Interviewer: The target is a flavodoxin domain-containing protein from unclassified Adlercreutzia, possibly just one domain: MGTIVIYSSNTGFTEQYALELSERLSCPCVSLKKLGKAELGAYDRIIFGGWVMGNAIMGLDKLRDIATPDAVFAVGCTPPFEEVVASIREQNKLADTPLFYLEGGLRLDKLGLPQRMILKAVKKSTAKKSDRDRQGDFMVEMLGTSFDHSDKAQLEPLAEYAGTWN

The starting minibinder is: SDEEAEIVRAKLVKLFQEAGESDDEAAKVIETAVRVYVAYRNGDEGATFDFDFGDDDDDDDDEEEFLIAFADFLVREDGDYDNFFFD

How does it sit?

Designer: Its first two helices lie against the target helix bearing Met117, Ile118 and Ala121. Its third covers target Met53, and its tail reaches in beside target Trp51 and Cys77. All structures and effects here are predicted, so real binding may differ.

Interviewer: If the binder carried Phe16→Tyr, Glu21→Thr and Arg76→Phe, would binding strengthen?

Designer: No, it's predicted to weaken greatly. In helix 1, Tyr16 loses target Ile118 and Ala121, while loop residue Thr21 gives up salt bridges to Lys120 and Lys124. Position 76 hardly participates. Either loss could matter.

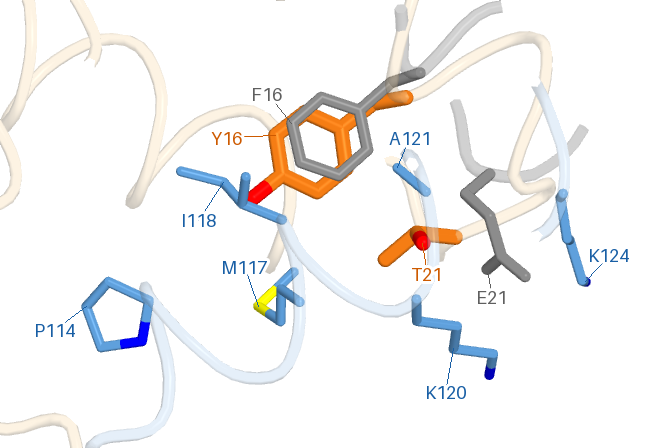
Phe16→Tyr and Glu21→Thr near target Met117, Ile118 and Lys120, with old side chains gray, new ones orange and target residues blue. The close-ups each come from a single predicted structure, whose polar contacts are dashed; the text follows the consensus of the predictions, so the two can differ.

Interviewer: What's the verdict on Glu25→Asp?

Designer: Neutral: predicted binding is unchanged. The shorter acid in helix 2 still rests against target Met117.

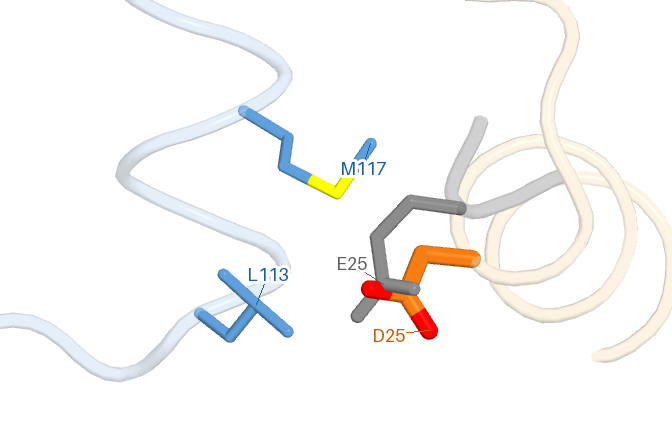
Glu25→Asp beside target Leu113 and Met117.

Interviewer: Does Phe86→Val make this a weaker binder?

Designer: No, expected binding holds. This tail residue still touches target Leu106 and Leu119, while its backbone hydrogen bond moves from Cys77 to Val52. A smaller hydrophobic group apparently suffices.

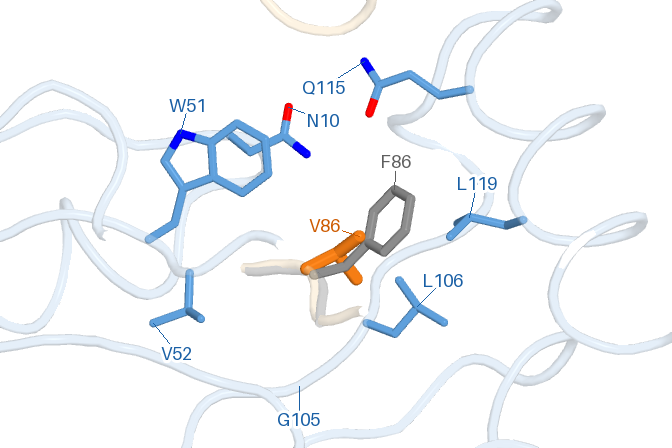
Phe86→Val among target Val52, Leu106 and Leu119.

Interviewer: Do Ala19→Val, Ala69→Tyr and Phe86→Met bring stronger binding than the working design's?

Designer: No, modelled binding weakens. Val19 and Tyr69 keep their partners, and Met86 trades target Leu106 for Trp51 and Leu111. Binder Glu63 loses its hydrogen bond to target Gln115. Enlarging the alanines may crowd the interface, but no mutation is isolated.

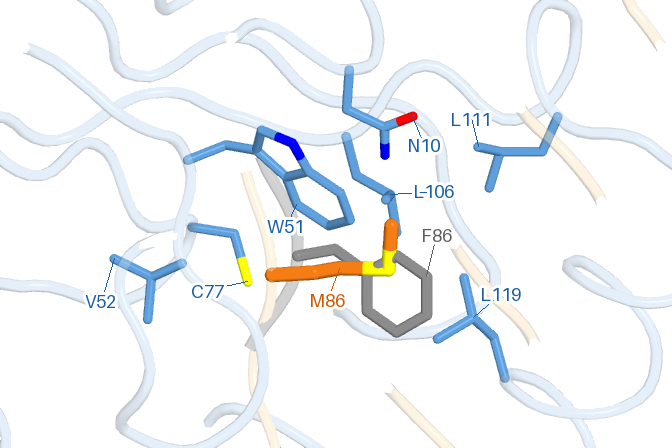
Phe86→Met near target Trp51, Leu111 and Leu119.

Interviewer: With Phe16→Asn, Ala19→Ser and Glu21→Gln, would binding get stronger?

Designer: No, the prediction is far weaker. Polar Asn16 loses target Ile118 and Ala121, and uncharged Gln21 cannot form salt bridges. New hydrogen bonds from Ser19 and Gln21 seemingly can't compensate as hydrophobic contacts nearby also slip.

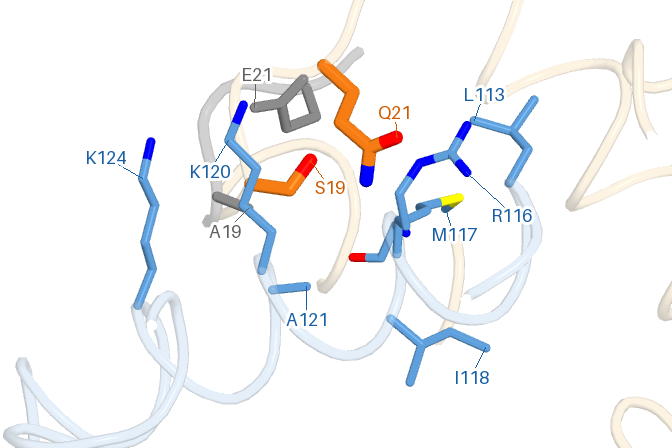
Glu21→Gln and Ala19→Ser near target Met117, Lys120 and Lys124, with the old binder laid onto the new pose.

Interviewer: What's the verdict on Glu18→Arg?

Designer: Neutral, with similar computed binding. This helix 1 position loses its hydrogen bond to target Ser125 but keeps a backbone bond to Lys128, which may explain why reversing the charge is tolerated.

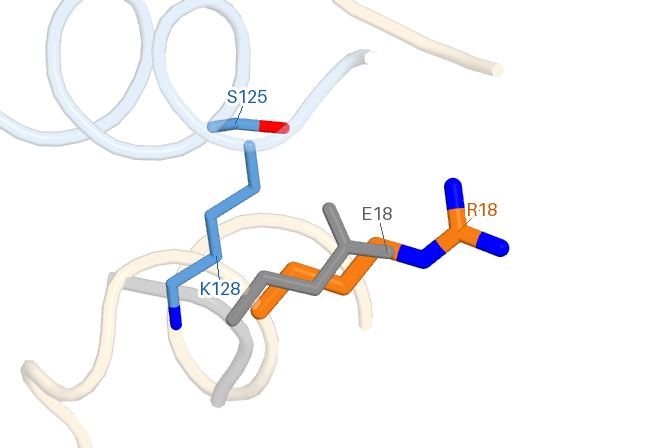
Glu18→Arg beside target Ser125 and Lys128.

Interviewer: Does Asn83→Thr weaken the binder?

Designer: No, predicted binding is unchanged. Both small polar residues only graze target Gly54, Asn55 and Gln135 from the tail.

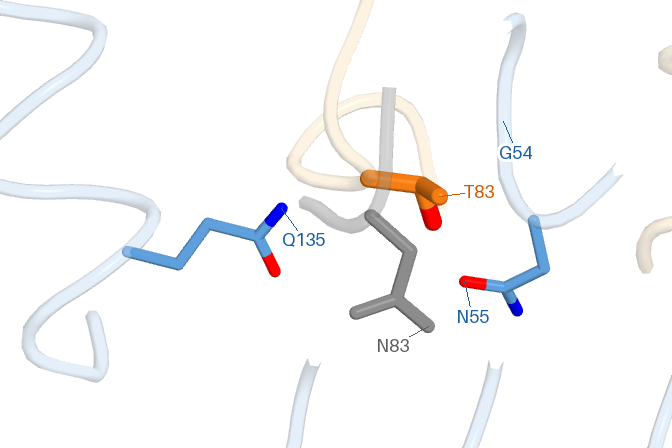
Asn83→Thr near target Gly54, Asn55 and Gln135.

Interviewer: Do Glu21→Gln, Glu65→Phe and Phe70→Trp strengthen binding?

Designer: No, it's expected to weaken sharply. Position 21 loses its salt bridges, and Phe65 in helix 3 forfeits the one to target Lys33. Bulkier Trp70 keeps Met53 and Ile118, but binder Phe66 loses Ile118. Lost charge pairing and crowding could both contribute.

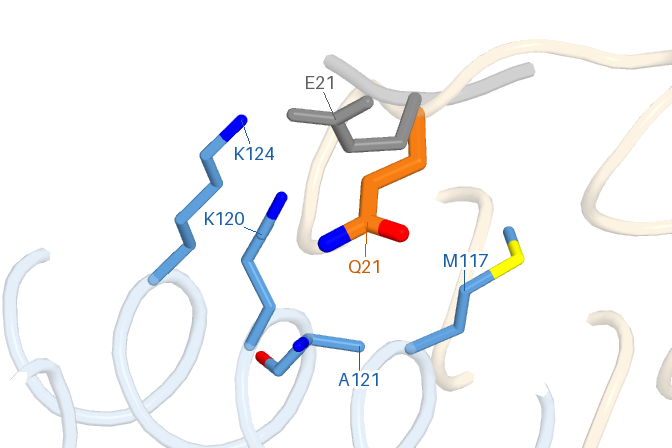
Glu21→Gln near target Lys120, Ala121 and Lys124.

Interviewer: If the binder carried Phe85→Asn, would binding get stronger?

Designer: Yes, it's predicted to. The tail's phenylalanine lay against target Val52, Thr78, Val84 and Gln135. Asparagine keeps the first two and hydrogen-bonds to Tyr101 and Cys77's backbone, while its own backbone pairs with Gly54. A compact amide seems to satisfy polar groups that a ring cannot. This variant becomes the working design.

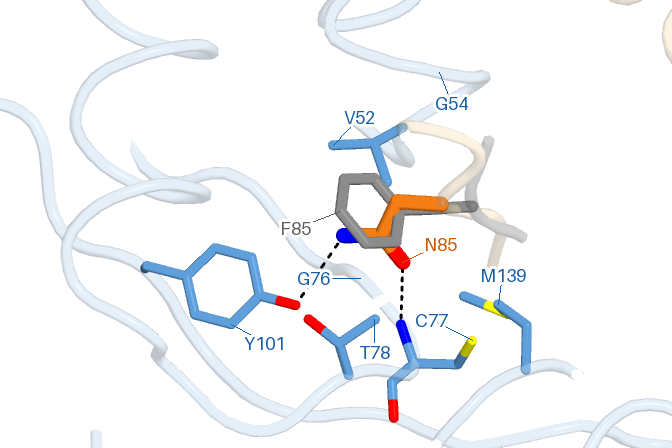
Phe85→Asn among target Gly54, Cys77 and Tyr101.

Interviewer: What's the verdict on Phe70→Tyr, Arg76→Thr and Asn85→Gln?

Designer: Unfavourable, with weaker modelled binding. Gln85 bonds to target Thr78 instead of Gly54, Cys77 and Tyr101, suggesting it's too long for that network. But Tyr70 also loses target Val122, and Thr76 makes no lasting contact, so the cause is uncertain.

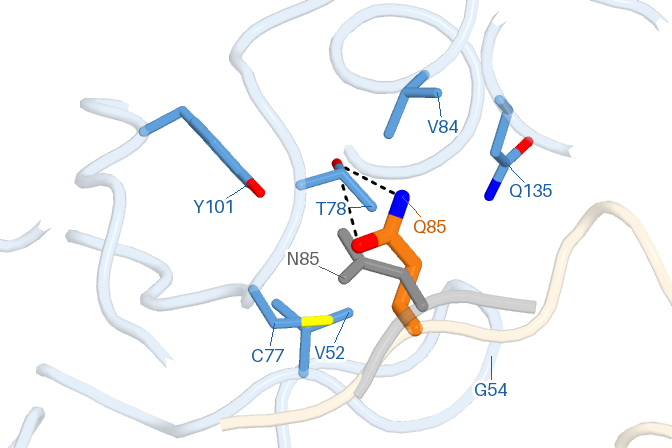
Asn85→Gln near target Cys77, Thr78 and Tyr101.

Interviewer: Does Asp87→Ser make a weaker binder?

Designer: No, a stronger one in the prediction. This terminal residue keeps target Val75, Gly76 and a hydrogen bond to Gly105's backbone. It trades Phe13 for Cys77, and backbone bonds with Asn10 and Val52 for one with Thr11. A small, uncharged side chain may be easier to bury here. Ser87 joins the working design.

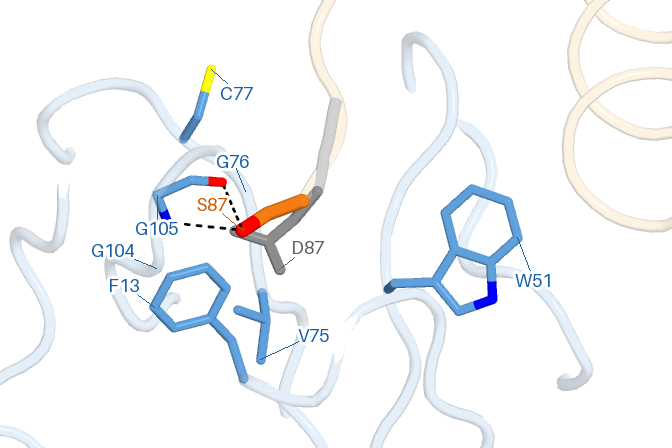
Asp87→Ser beside target Val75, Gly76, Cys77 and Gly105.

Interviewer: Does Asp82→Trp bring stronger binding?

Designer: No, computed binding matches the working design's. This tail position swaps a salt bridge with target Lys129 for a hydrogen bond to Ser125, apparently an even exchange.

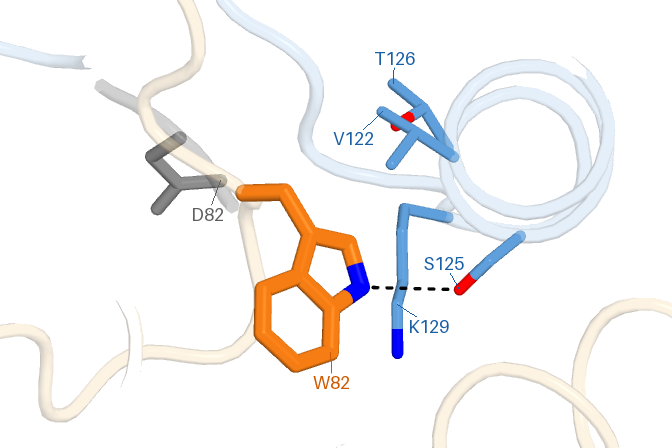
Asp82→Trp near target Ser125 and Lys129.

Interviewer: With Ala69→Met, would binding strengthen?

Designer: No, it's expected to weaken. In helix 3, alanine nestles against target Trp51, Met53 and Met58, whereas methionine touches only Met58. Space looks limited, which also fits the earlier variant containing Tyr69.

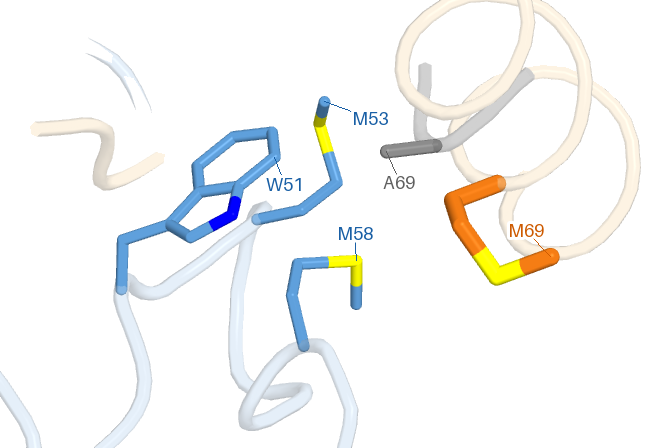
Ala69→Met against target Trp51, Met53 and Met58.

Interviewer: What's the verdict on Asp58→Ala, Phe73→Tyr and Phe86→Tyr?

Designer: Favourable: predicted binding improves. Loop residue Ala58 meets target Leu111, where aspartate had no stable partner. Tyr73 in helix 3 stays on Met53 and Gly54. Tyr86 keeps Leu106 and Leu119, trades Met53 and Leu111 for Trp51 and Asn10, and hydrogen-bonds to Asn10. The gain comes despite binder Glu21 losing its Lys120 salt bridge. Credit can't be divided, and all three carry forward.

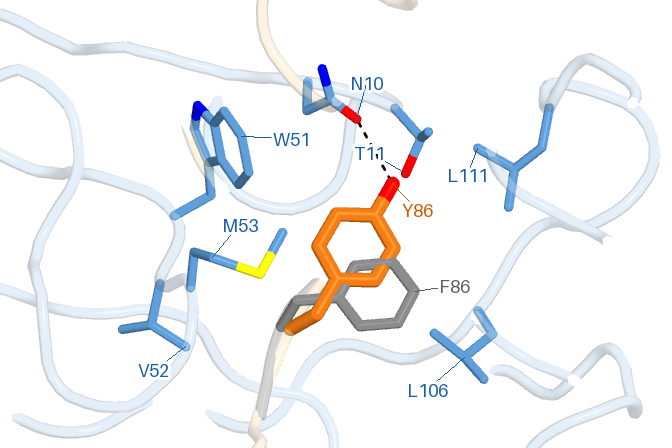
Phe86→Tyr near target Asn10, Trp51 and Leu106.

Interviewer: Does Asp57→Ala weaken the binder?

Designer: No, modelled binding stays level. Either residue in this loop only skims target Asp109, so removing a like charge brings no evident benefit.

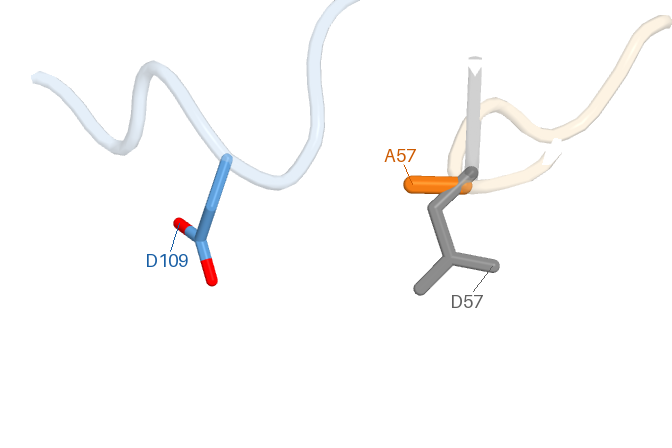
Asp57→Ala near target Asp109.

Interviewer: Does Ala26→Ser bring stronger binding?

Designer: No, expected binding matches the working design's. This helix 2 position scarcely reaches target Met117, with or without the hydroxyl.

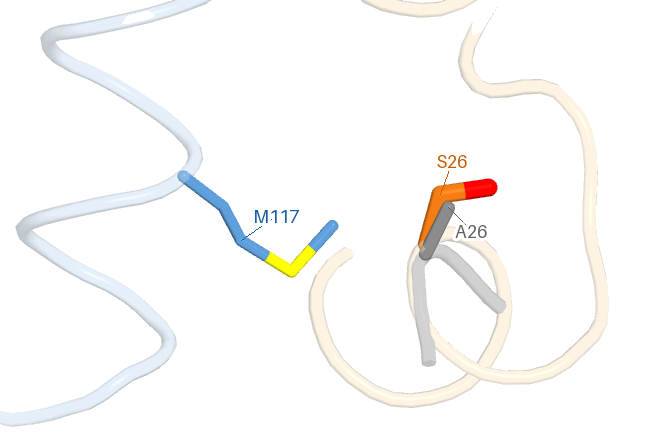
Ala26→Ser near target Met117.

Interviewer: Which design comes out best?

Designer: The one with Asp58→Ala, Phe73→Tyr, Phe85→Asn, Phe86→Tyr and Asp87→Ser, predicted to bind far better than the start, with a confidently modelled interface: SDEEAEIVRAKLVKLFQEAGESDDEAAKVIETAVRVYVAYRNGDEGATFDFDFGDDDADDDDEEEFLIAFADYLVREDGDYDNFNYS

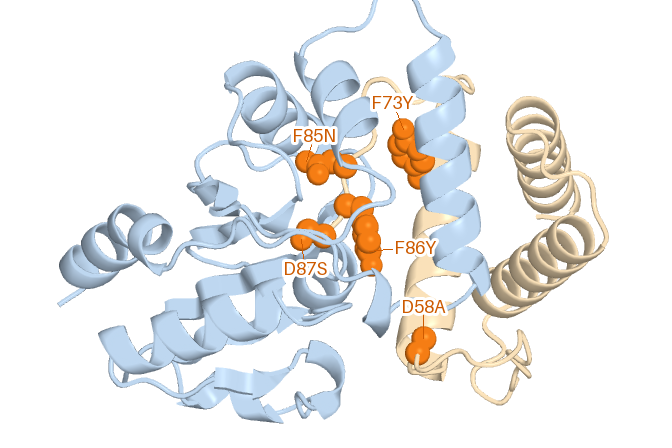
The final complex, target pale blue and binder pale orange, with side chains that differ from the start as orange spheres.

Interviewer: What does this target want from a binder?

Designer: The predictions favour a hydrophobic face and a precisely fitted tail. Binder Phe16, Phe66, Phe70 and Phe84 cover the patch around target Met53, Ile118 and Val122, with little Ala69 against Trp51. The clearest gains come from small, uncharged polar residues: Asn85 bonding to target Cys77 and Tyr101, and Ser87 by Gly105. Position 86 suits a side chain that packs against target Leu119, with tyrosine also reaching Asn10. Binder positions 18, 25, 26, 57, 82 and 83 tolerate the substitutions tried.

Avoid bulk at 69. Be cautious about replacing Phe16, Glu21, Glu65 or Phe70, or lengthening Asn85: those mutations appear only in variants predicted to bind more weakly, though always alongside other changes.